# Tuning a minibinder against a ring nuclease-like protein

The binder covers a largely helical surface of a Chloroflexota protein containing a CRISPR system ring nuclease SSO2081-like domain. Hydrophobic side chains fill the middle of this surface, and arginines line its edge. The binder has 72 residues and three helices.

Target sequence: MIMSESNPLRILVATMGGQSQVVTLALDWLLAQGEEIAQVIVVHVAPQAPRTHKALEQLASEFPRDHYAFANRAIRLRVLSVRDANAPLQDIRTEADAEATWQFMYRLLAELKQQGHALDLVVAGGRRMMGLMAQSAALLLFGHRDRVRRI

Starting binder: QSEDDDDEFDDVDLDELNPEDVHVKPKNEKKAMKLARQFIKDLFKAYEQKSGKKEVQALIKLFKSLVKLNKQ

This is the structural model for those sequences.
Amino acid sequence: MIMSESNPLRILVATMGGQSQVVTLALDWLLAQGEEIAQVIVVHVAPQAPRTHKALEQLASEFPRDHYAFANRAIRLRVLSVRDANAPLQDIRTEADAEATWQFMYRLLAELKQQGHALDLVVAGGRRMMGLMAQSAALLLFGHRDRVRRI
Amino acid sequence: QSEDDDDEFDDVDLDELNPEDVHVKPKNEKKAMKLARQFIKDLFKAYEQKSGKKEVQALIKLFKSLVKLNKQ
Repeated sequence: MIMSESNPLRILVATMGGQSQVVTLALDWLLAQGEEIAQVIVVHVAPQAPRTHKALEQLASEFPRDHYAFANRAIRLRVLSVRDANAPLQDIRTEADAEATWQFMYRLLAELKQQGHALDLVVAGGRRMMGLMAQSAALLLFGHRDRVRRI
Repeated sequence: QSEDDDDEFDDVDLDELNPEDVHVKPKNEKKAMKLARQFIKDLFKAYEQKSGKKEVQALIKLFKSLVKLNKQ
């Protein structure tokens, strides 16, 4: 009998703006502390903005074929654009955008917790309001295995 | 540090929302979601009004307190 067909993972969830190296520095630090990170999930807005697009390309280049090349570790990168029902958000400019952003973060974290994962949340860039929203969702959802990390 | 777009809340301390003070999921999830939606509305209004650090921190502290009460 297999007790855990989908073993709990430790997942780094990071908000990102225009500097992908903030995400990889956070990951490197966690690996140096001995954490066995299995996935990195990066959340961003404005995927069409030039700085964001370049940062996403740079980030993806570090994770060929579910492998974090710099550390020679099997780590899957997932990149998620905040969106409402219609399209990815260009920015957080209206109350509706703010609500959509918060709901996106809450649903993401809730799903990961429901699946039994342990989470490290890092605000690695982007709008300060997005960081506040991510941490407010974590306030509701995080347990003793989860951490908000400062780099 | 981040050098992304204009940051509307540069001086707000994210440590005020430290989850280490709140380790368990709220018992009443529907009420917790209502509290969170109200917090987000107030936070966005503070952004539109360019509220200062003290006003934003007060919203954060209120939200945290209400979440803690909901867990009991």

All structures and binding changes here are computed by a model that evaluates predicted interfaces, and none is measured. Each variant is compared with the baseline, the best design so far. Changes are always in the binder, and the residues they contact are the target's.

## Helix 2 and the acidic N-terminal region

The first variant combines D15E and A36Y. Asp15 forms a salt bridge with Arg150, and Ala36 rests against Trp102. Predicted affinity is lower, so the baseline stays. Glu15 keeps the bridge and Tyr36 reaches Met133 as well as Trp102, while the binder's Pro19 loses Ala138. The large ring may crowd a site suited to alanine, but neither change is tested alone.

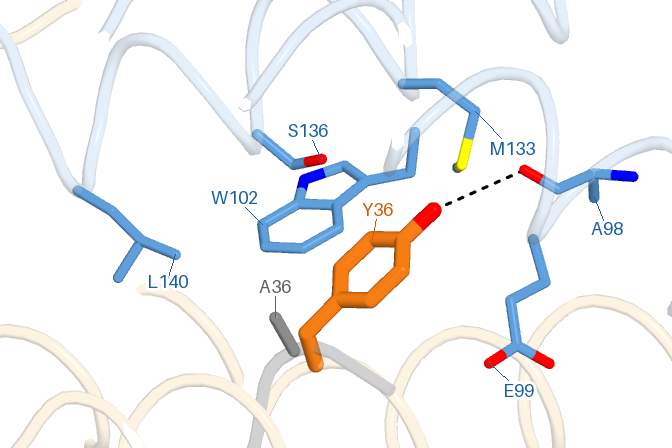
A36Y near target Trp102 and Met133, with the old side chain gray, the new one orange and target residues blue. Here and below, any dashes link polar atoms that lie close in one sampled model; the text follows the consensus of the predictions, so the two can differ.

Next come L14M, A36V, I40T and K41E. Leu14 lies against Val123, Arg128, Leu132 and Gln135, and Ala36 against Trp102. Ile40 contacts Ala98, Trp102 and Met133, while Lys41 grazes Glu95. The set is expected to reduce affinity sharply and is dropped. The model cannot place this binder reliably. Putting polar threonine into a hydrophobic patch is one plausible cause among the four changes.

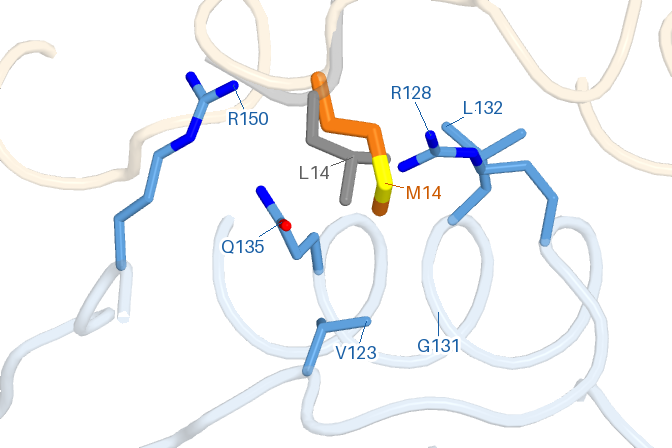
L14M with target Val123, Arg128, Leu132 and Gln135.

D4E lengthens an N-terminal aspartate that only brushes Arg51 and Gly126. Predicted affinity is essentially unchanged, and Asp4 stays. Glu4 finds no lasting partner, which suggests that this position contributes little.

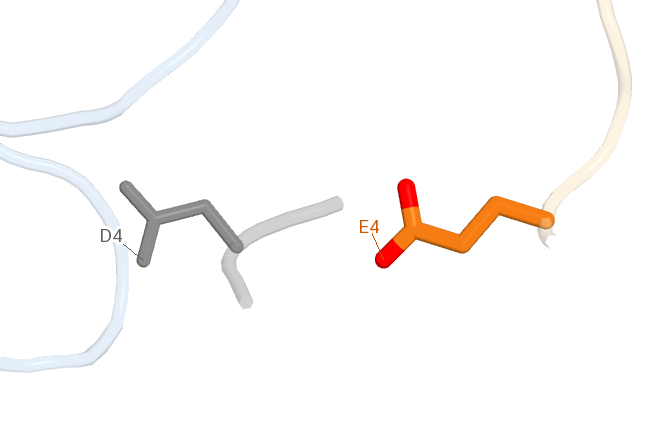
D4E, with no target residue near enough to draw.

## Helix 1 and the neighboring loop

F9E is paired with I60V. Phe9 lies against Arg128, Met129 and Leu132, whereas Ile60 in helix 3 just reaches Leu132. Predicted affinity is higher, and this variant becomes the baseline. Glu9 makes a salt bridge and a backbone hydrogen bond with Arg128, and Val60 remains marginal. The binder's Tyr47 also gains Arg128 and Leu132, both former partners of Phe9. A polar residue at position 9 may suit this charged edge and leave room for the tyrosine, though Val60 could contribute too.

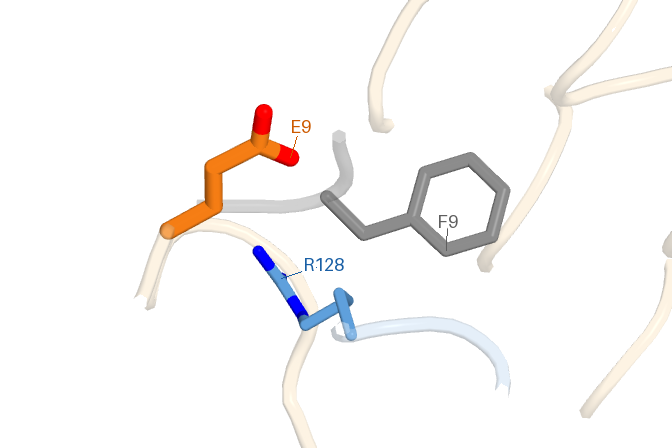
F9E beside target Arg128.

K25M replaces a loop lysine that has no consistent target partner. The change is expected to reduce affinity and is not kept. Yet Met25 meets Leu141, and the binder's Pro19 and Pro26 pick up Leu139 and Leu140, respectively. These added contacts do not explain the result.

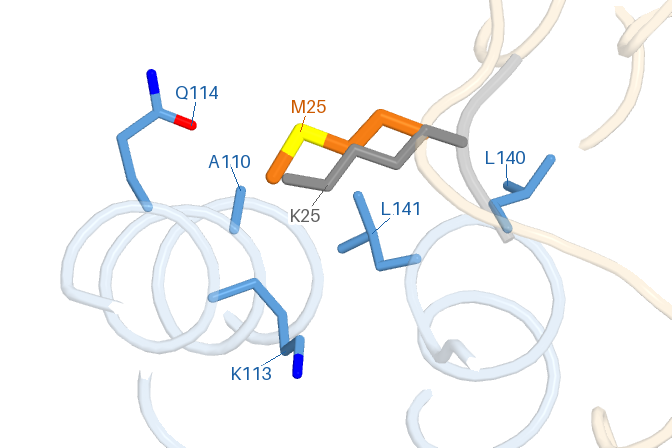
K25M near target Leu140 and Leu141.

E9R and L14I alter the glutamate bridged to Arg128 and the leucine touching Leu132 and Gln135. The model predicts about the same affinity, so the baseline holds. Arg9 scarcely reaches Arg128, Ile14 retains only Gln135, and the binder's Asp15 loses its bridge to Arg150. New contacts from the binder's His23 to Gly143 and Val60 to Leu132 may compensate. The salt bridge at position 9 thus appears dispensable.

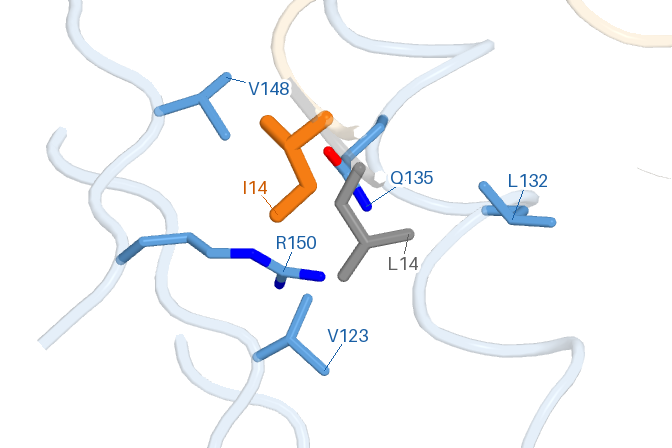
L14I with target Leu132, Gln135 and Arg150.

## The helices facing Ser136 and Leu139

F39K puts a charge in helix 2, where Phe39 sits against Ser136. Predicted affinity is far lower, and the variant is discarded. No dependable bound arrangement emerges. The ring probably supports the interface or the binder's own core, and burying a lysine in either would be costly.

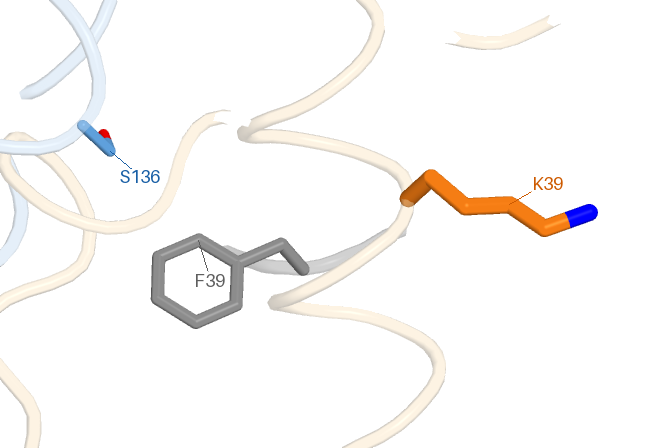
F39K beside target Ser136.

V67K puts a charge in helix 3, where Val67 touches Leu139 and Leu140. This change is expected to enhance affinity greatly, and it enters the baseline. Lys67 holds no persistent target contact, but the binder shifts. Its Pro19 gains Ala138 and Leu139, and its Glu20 reaches His144, while its Asp13 loses the bridge to Arg150 and contacts with Gln135 loosen. The benefit likely comes from this repositioning, with lysine favoring solvent over the leucines.

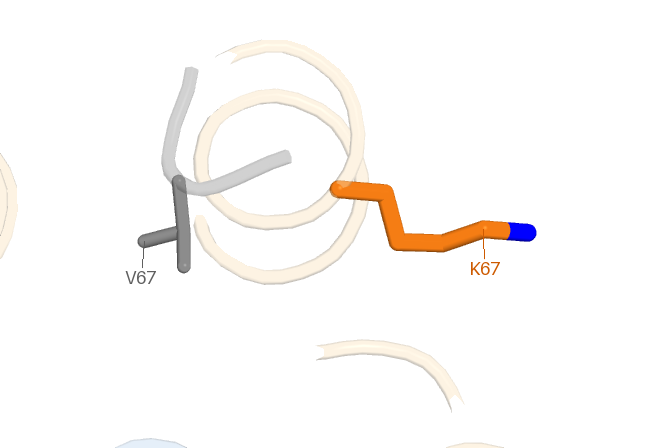
V67K, with no target residue close enough to show.

D13I, H23Q, E55M and L62F arrive together. Asp13 and His23 have no stable partners, Glu55 skims Arg128, Met129 and Leu132, and Leu62 contacts Ser136. Predicted affinity is higher, and all four are carried forward. Ile13 and Gln23 remain unengaged, but Met55 settles against the residues that glutamate only skimmed, and Phe62 extends to Leu139 and Leu140. Fuller hydrophobic coverage by helix 3 is a likely reason, although no change is isolated.

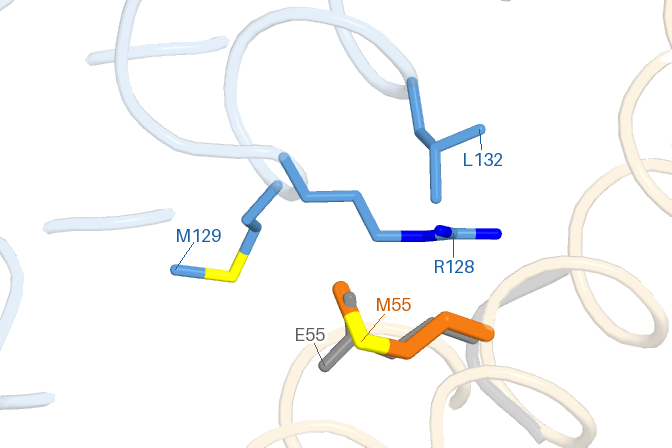
E55M with target Arg128, Met129 and Leu132.

F63M swaps a ring lying on Leu139 for a flexible chain. The result is lower predicted affinity, so Phe63 stays. Met63 still touches Leu139, but the binder's Pro19 loses Ala138 and Leu139, and its Leu14 trades Leu132 for Gln135 and Val148. Phenylalanine may help hold the surrounding structure in place.

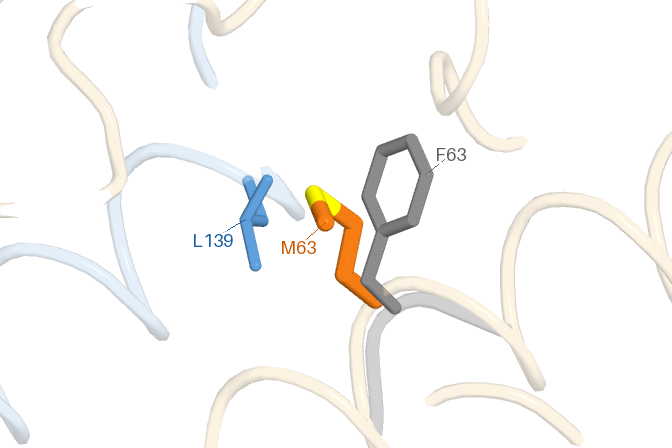
F63M beside target Leu139.

## The rim from Arg128 to Arg150

Another variant carries L14E, P19L, F63Y and S65D. Leu14 contacts Leu132 and Arg150, with a backbone hydrogen bond to Gln135. Pro19 covers Ala138, Leu139 and Phe142, Phe63 touches Leu139, and Ser65 has no regular partner. The combination is expected to reduce affinity and is set aside. Glu14 merely grazes Arg150, Leu19 misses Ala138, Tyr63 keeps Leu139, and Asp65 stays unengaged. The binder's Asp15 and Glu20 also lose their bonds to Arg150 and His144, respectively. A looser fit along the rim may be responsible.

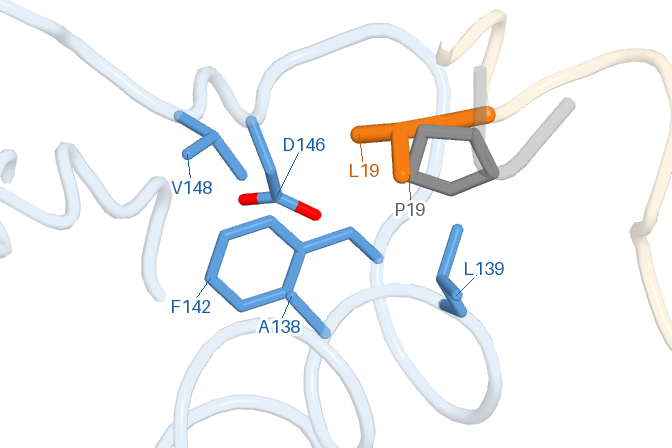
P19L with target Ala138, Leu139 and Phe142.

D10Q and E20L remove two negative charges. Asp10 bridges to Arg128, while Glu20 lies against Gly143 and His144 and hydrogen-bonds to the His144 backbone. Predicted affinity hardly moves, and neither change is adopted. Gln10 only brushes Arg128, and Leu20 keeps both neighbors without the hydrogen bond. These polar bonds seem to add little, perhaps because water competes for them.

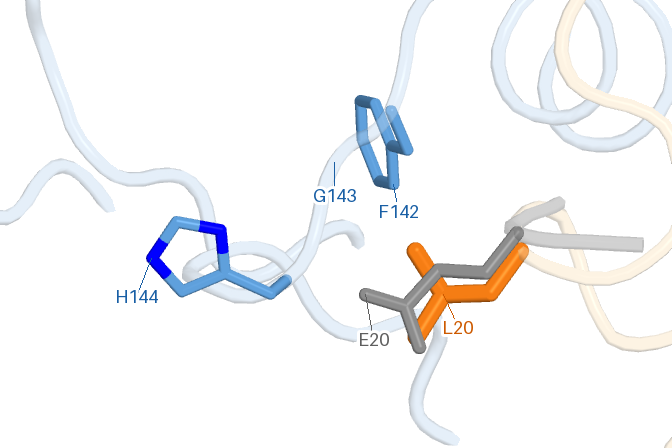
E20L with target Phe142, Gly143 and His144.

D4E, D6E, P19K and E48K are made together. Asp4 grazes Arg128, Asp6 and Glu48 lack steady partners, and Pro19 covers Ala138, Leu139 and Phe142. Predicted affinity is lower, leaving the baseline in place. Glu4, Glu6 and Lys19 make no lasting contact, Lys48 just reaches Arg93, and the binder's Glu20 lets go of Gly143 and His144. Losing proline's rigid, nonpolar ring may unseat the loop, and charge repulsion at Arg93 could add to the cost.

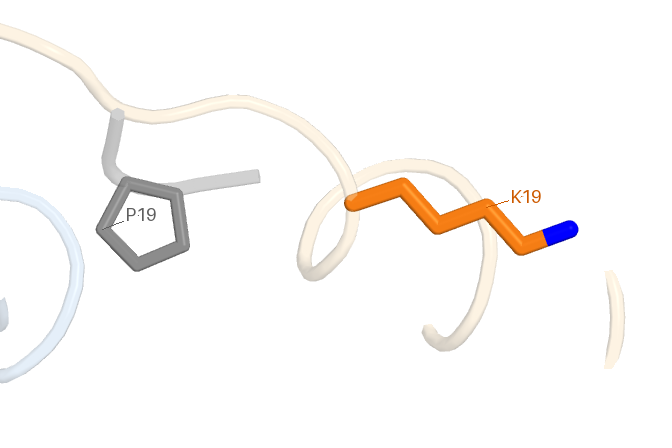
P19K, with no target residue within drawing range.

## The N-terminal tail and the rim

E3N neutralizes a tail residue that has no regular contact with the target. It leaves predicted affinity about level, and Glu3 stays. Asn3 is equally detached, so charge here probably matters little.

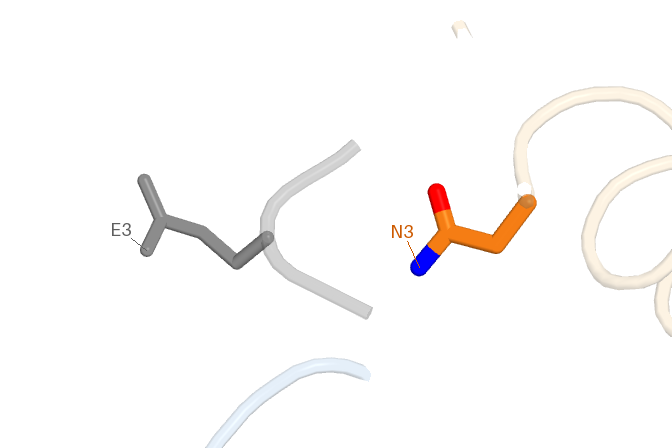
E3N, with no target residue near enough to appear.

D6W, D10W, L14Y and E20T bring in three aromatic side chains and a threonine. Asp6 is unengaged, Asp10 pairs with Arg128, Leu14 contacts Leu132, Gln135 and Arg150, and Glu20 meets Gly143 and His144. This variant is expected to reduce affinity and is not retained. Trp6 lies on Arg128, and Trp10 on Val123, Gly131 and Leu132. Tyr14 moves to Val148, Arg149 and Arg150, hydrogen-bonding to the Arg149 backbone, while Thr20 keeps its neighbors but loses the hydrogen bond. The new packing apparently fails to repay what it displaces, though the contacts single out no cause.

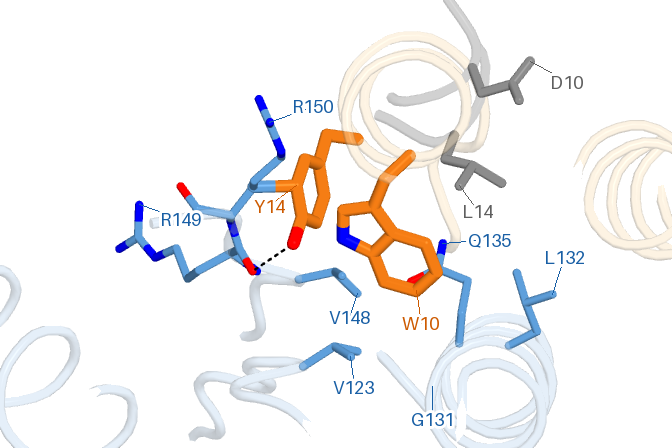
L14Y and D10W with target Val123, Leu132, Val148, Arg149 and Arg150.

E20K and M55I change the glutamate at Gly143 and His144 and the methionine spanning Arg128, Met129 and Leu132. Here predicted affinity is much lower, and both are rejected. Lys20 leaves the target, Ile55 keeps only Leu132, and the binder's Phe44 loses Met129. Shorter, branched isoleucine probably lacks methionine's reach. Lost packing at position 20 may also matter, since leucine preserved it in a variant with little predicted change.

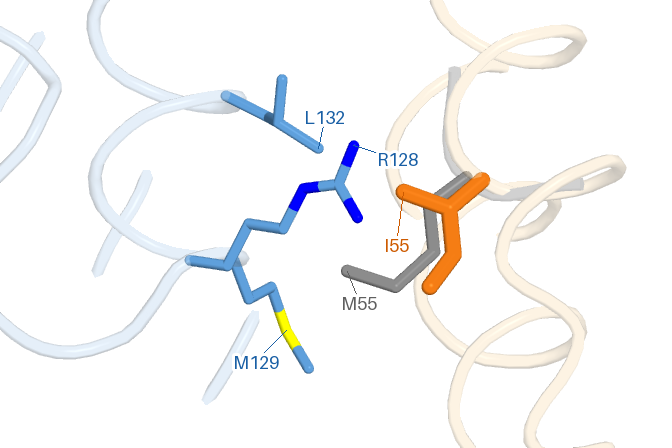
M55I with target Arg128, Met129 and Leu132.

D4E and D6E now appear as a pair, replacing an aspartate that skims Arg128 and another with no fixed partner. Predicted affinity is about the same, and the baseline stands. Neither glutamate engages the target. This points to P19K, E48K or both as the source of the earlier predicted loss in the variant containing all four.

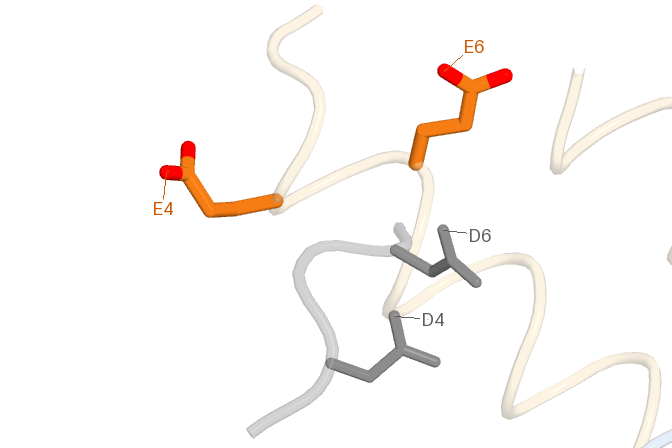
D4E and D6E, with no target residue close enough to draw.

## What the target wants

The best design carries F9E, D13I, H23Q, E55M, I60V, L62F and V67K. Its predicted affinity is far higher than that of the starting binder, and its interface is modelled with confidence.

Final binder: QSEDDDDEEDDVILDELNPEDVQVKPKNEKKAMKLARQFIKDLFKAYEQKSGKKMVQALVKFFKSLKKLNKQ

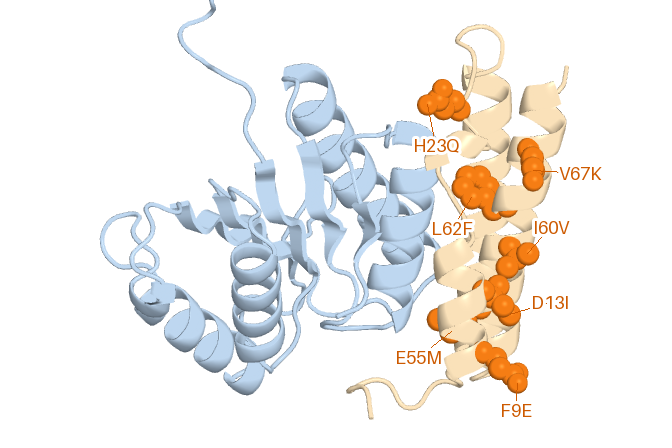
The whole final complex, with the target pale blue, the binder pale orange and side chains that differ from the start as orange spheres.

The predictions favor a broad hydrophobic face built from helices 2 and 3. In helix 2, Met33, small Ala36 and Ile40 cover the target's Trp102, while Leu43, Phe44 and Tyr47 gather around its Met129. Phe39 sits on the target's Ser136, where lysine is strongly disfavored. In helix 3, the favored design has a long, flexible Met55 across the target's Arg128, Met129 and Leu132, and phenylalanines at 62 and 63 on its Leu139. Position 67 does much better with lysine than with valine, apparently through the way the binder sits.

At the rim, the predictions favor keeping Leu14 against the target's Leu132 and Pro19 against its Leu139 and Phe142, with a side chain at position 20 that stays against its Gly143 and His144. The binder's Asp10 and Asp15 complement the target's arginines, but individual salt bridges seem expendable, and the tail tolerates conservative changes. Variants with lysine at 19 or 20, or extra aromatic bulk at 36 or around helix 1, fare worse, although those changes are only tested in combination. Added contacts alone do not ensure higher predicted affinity.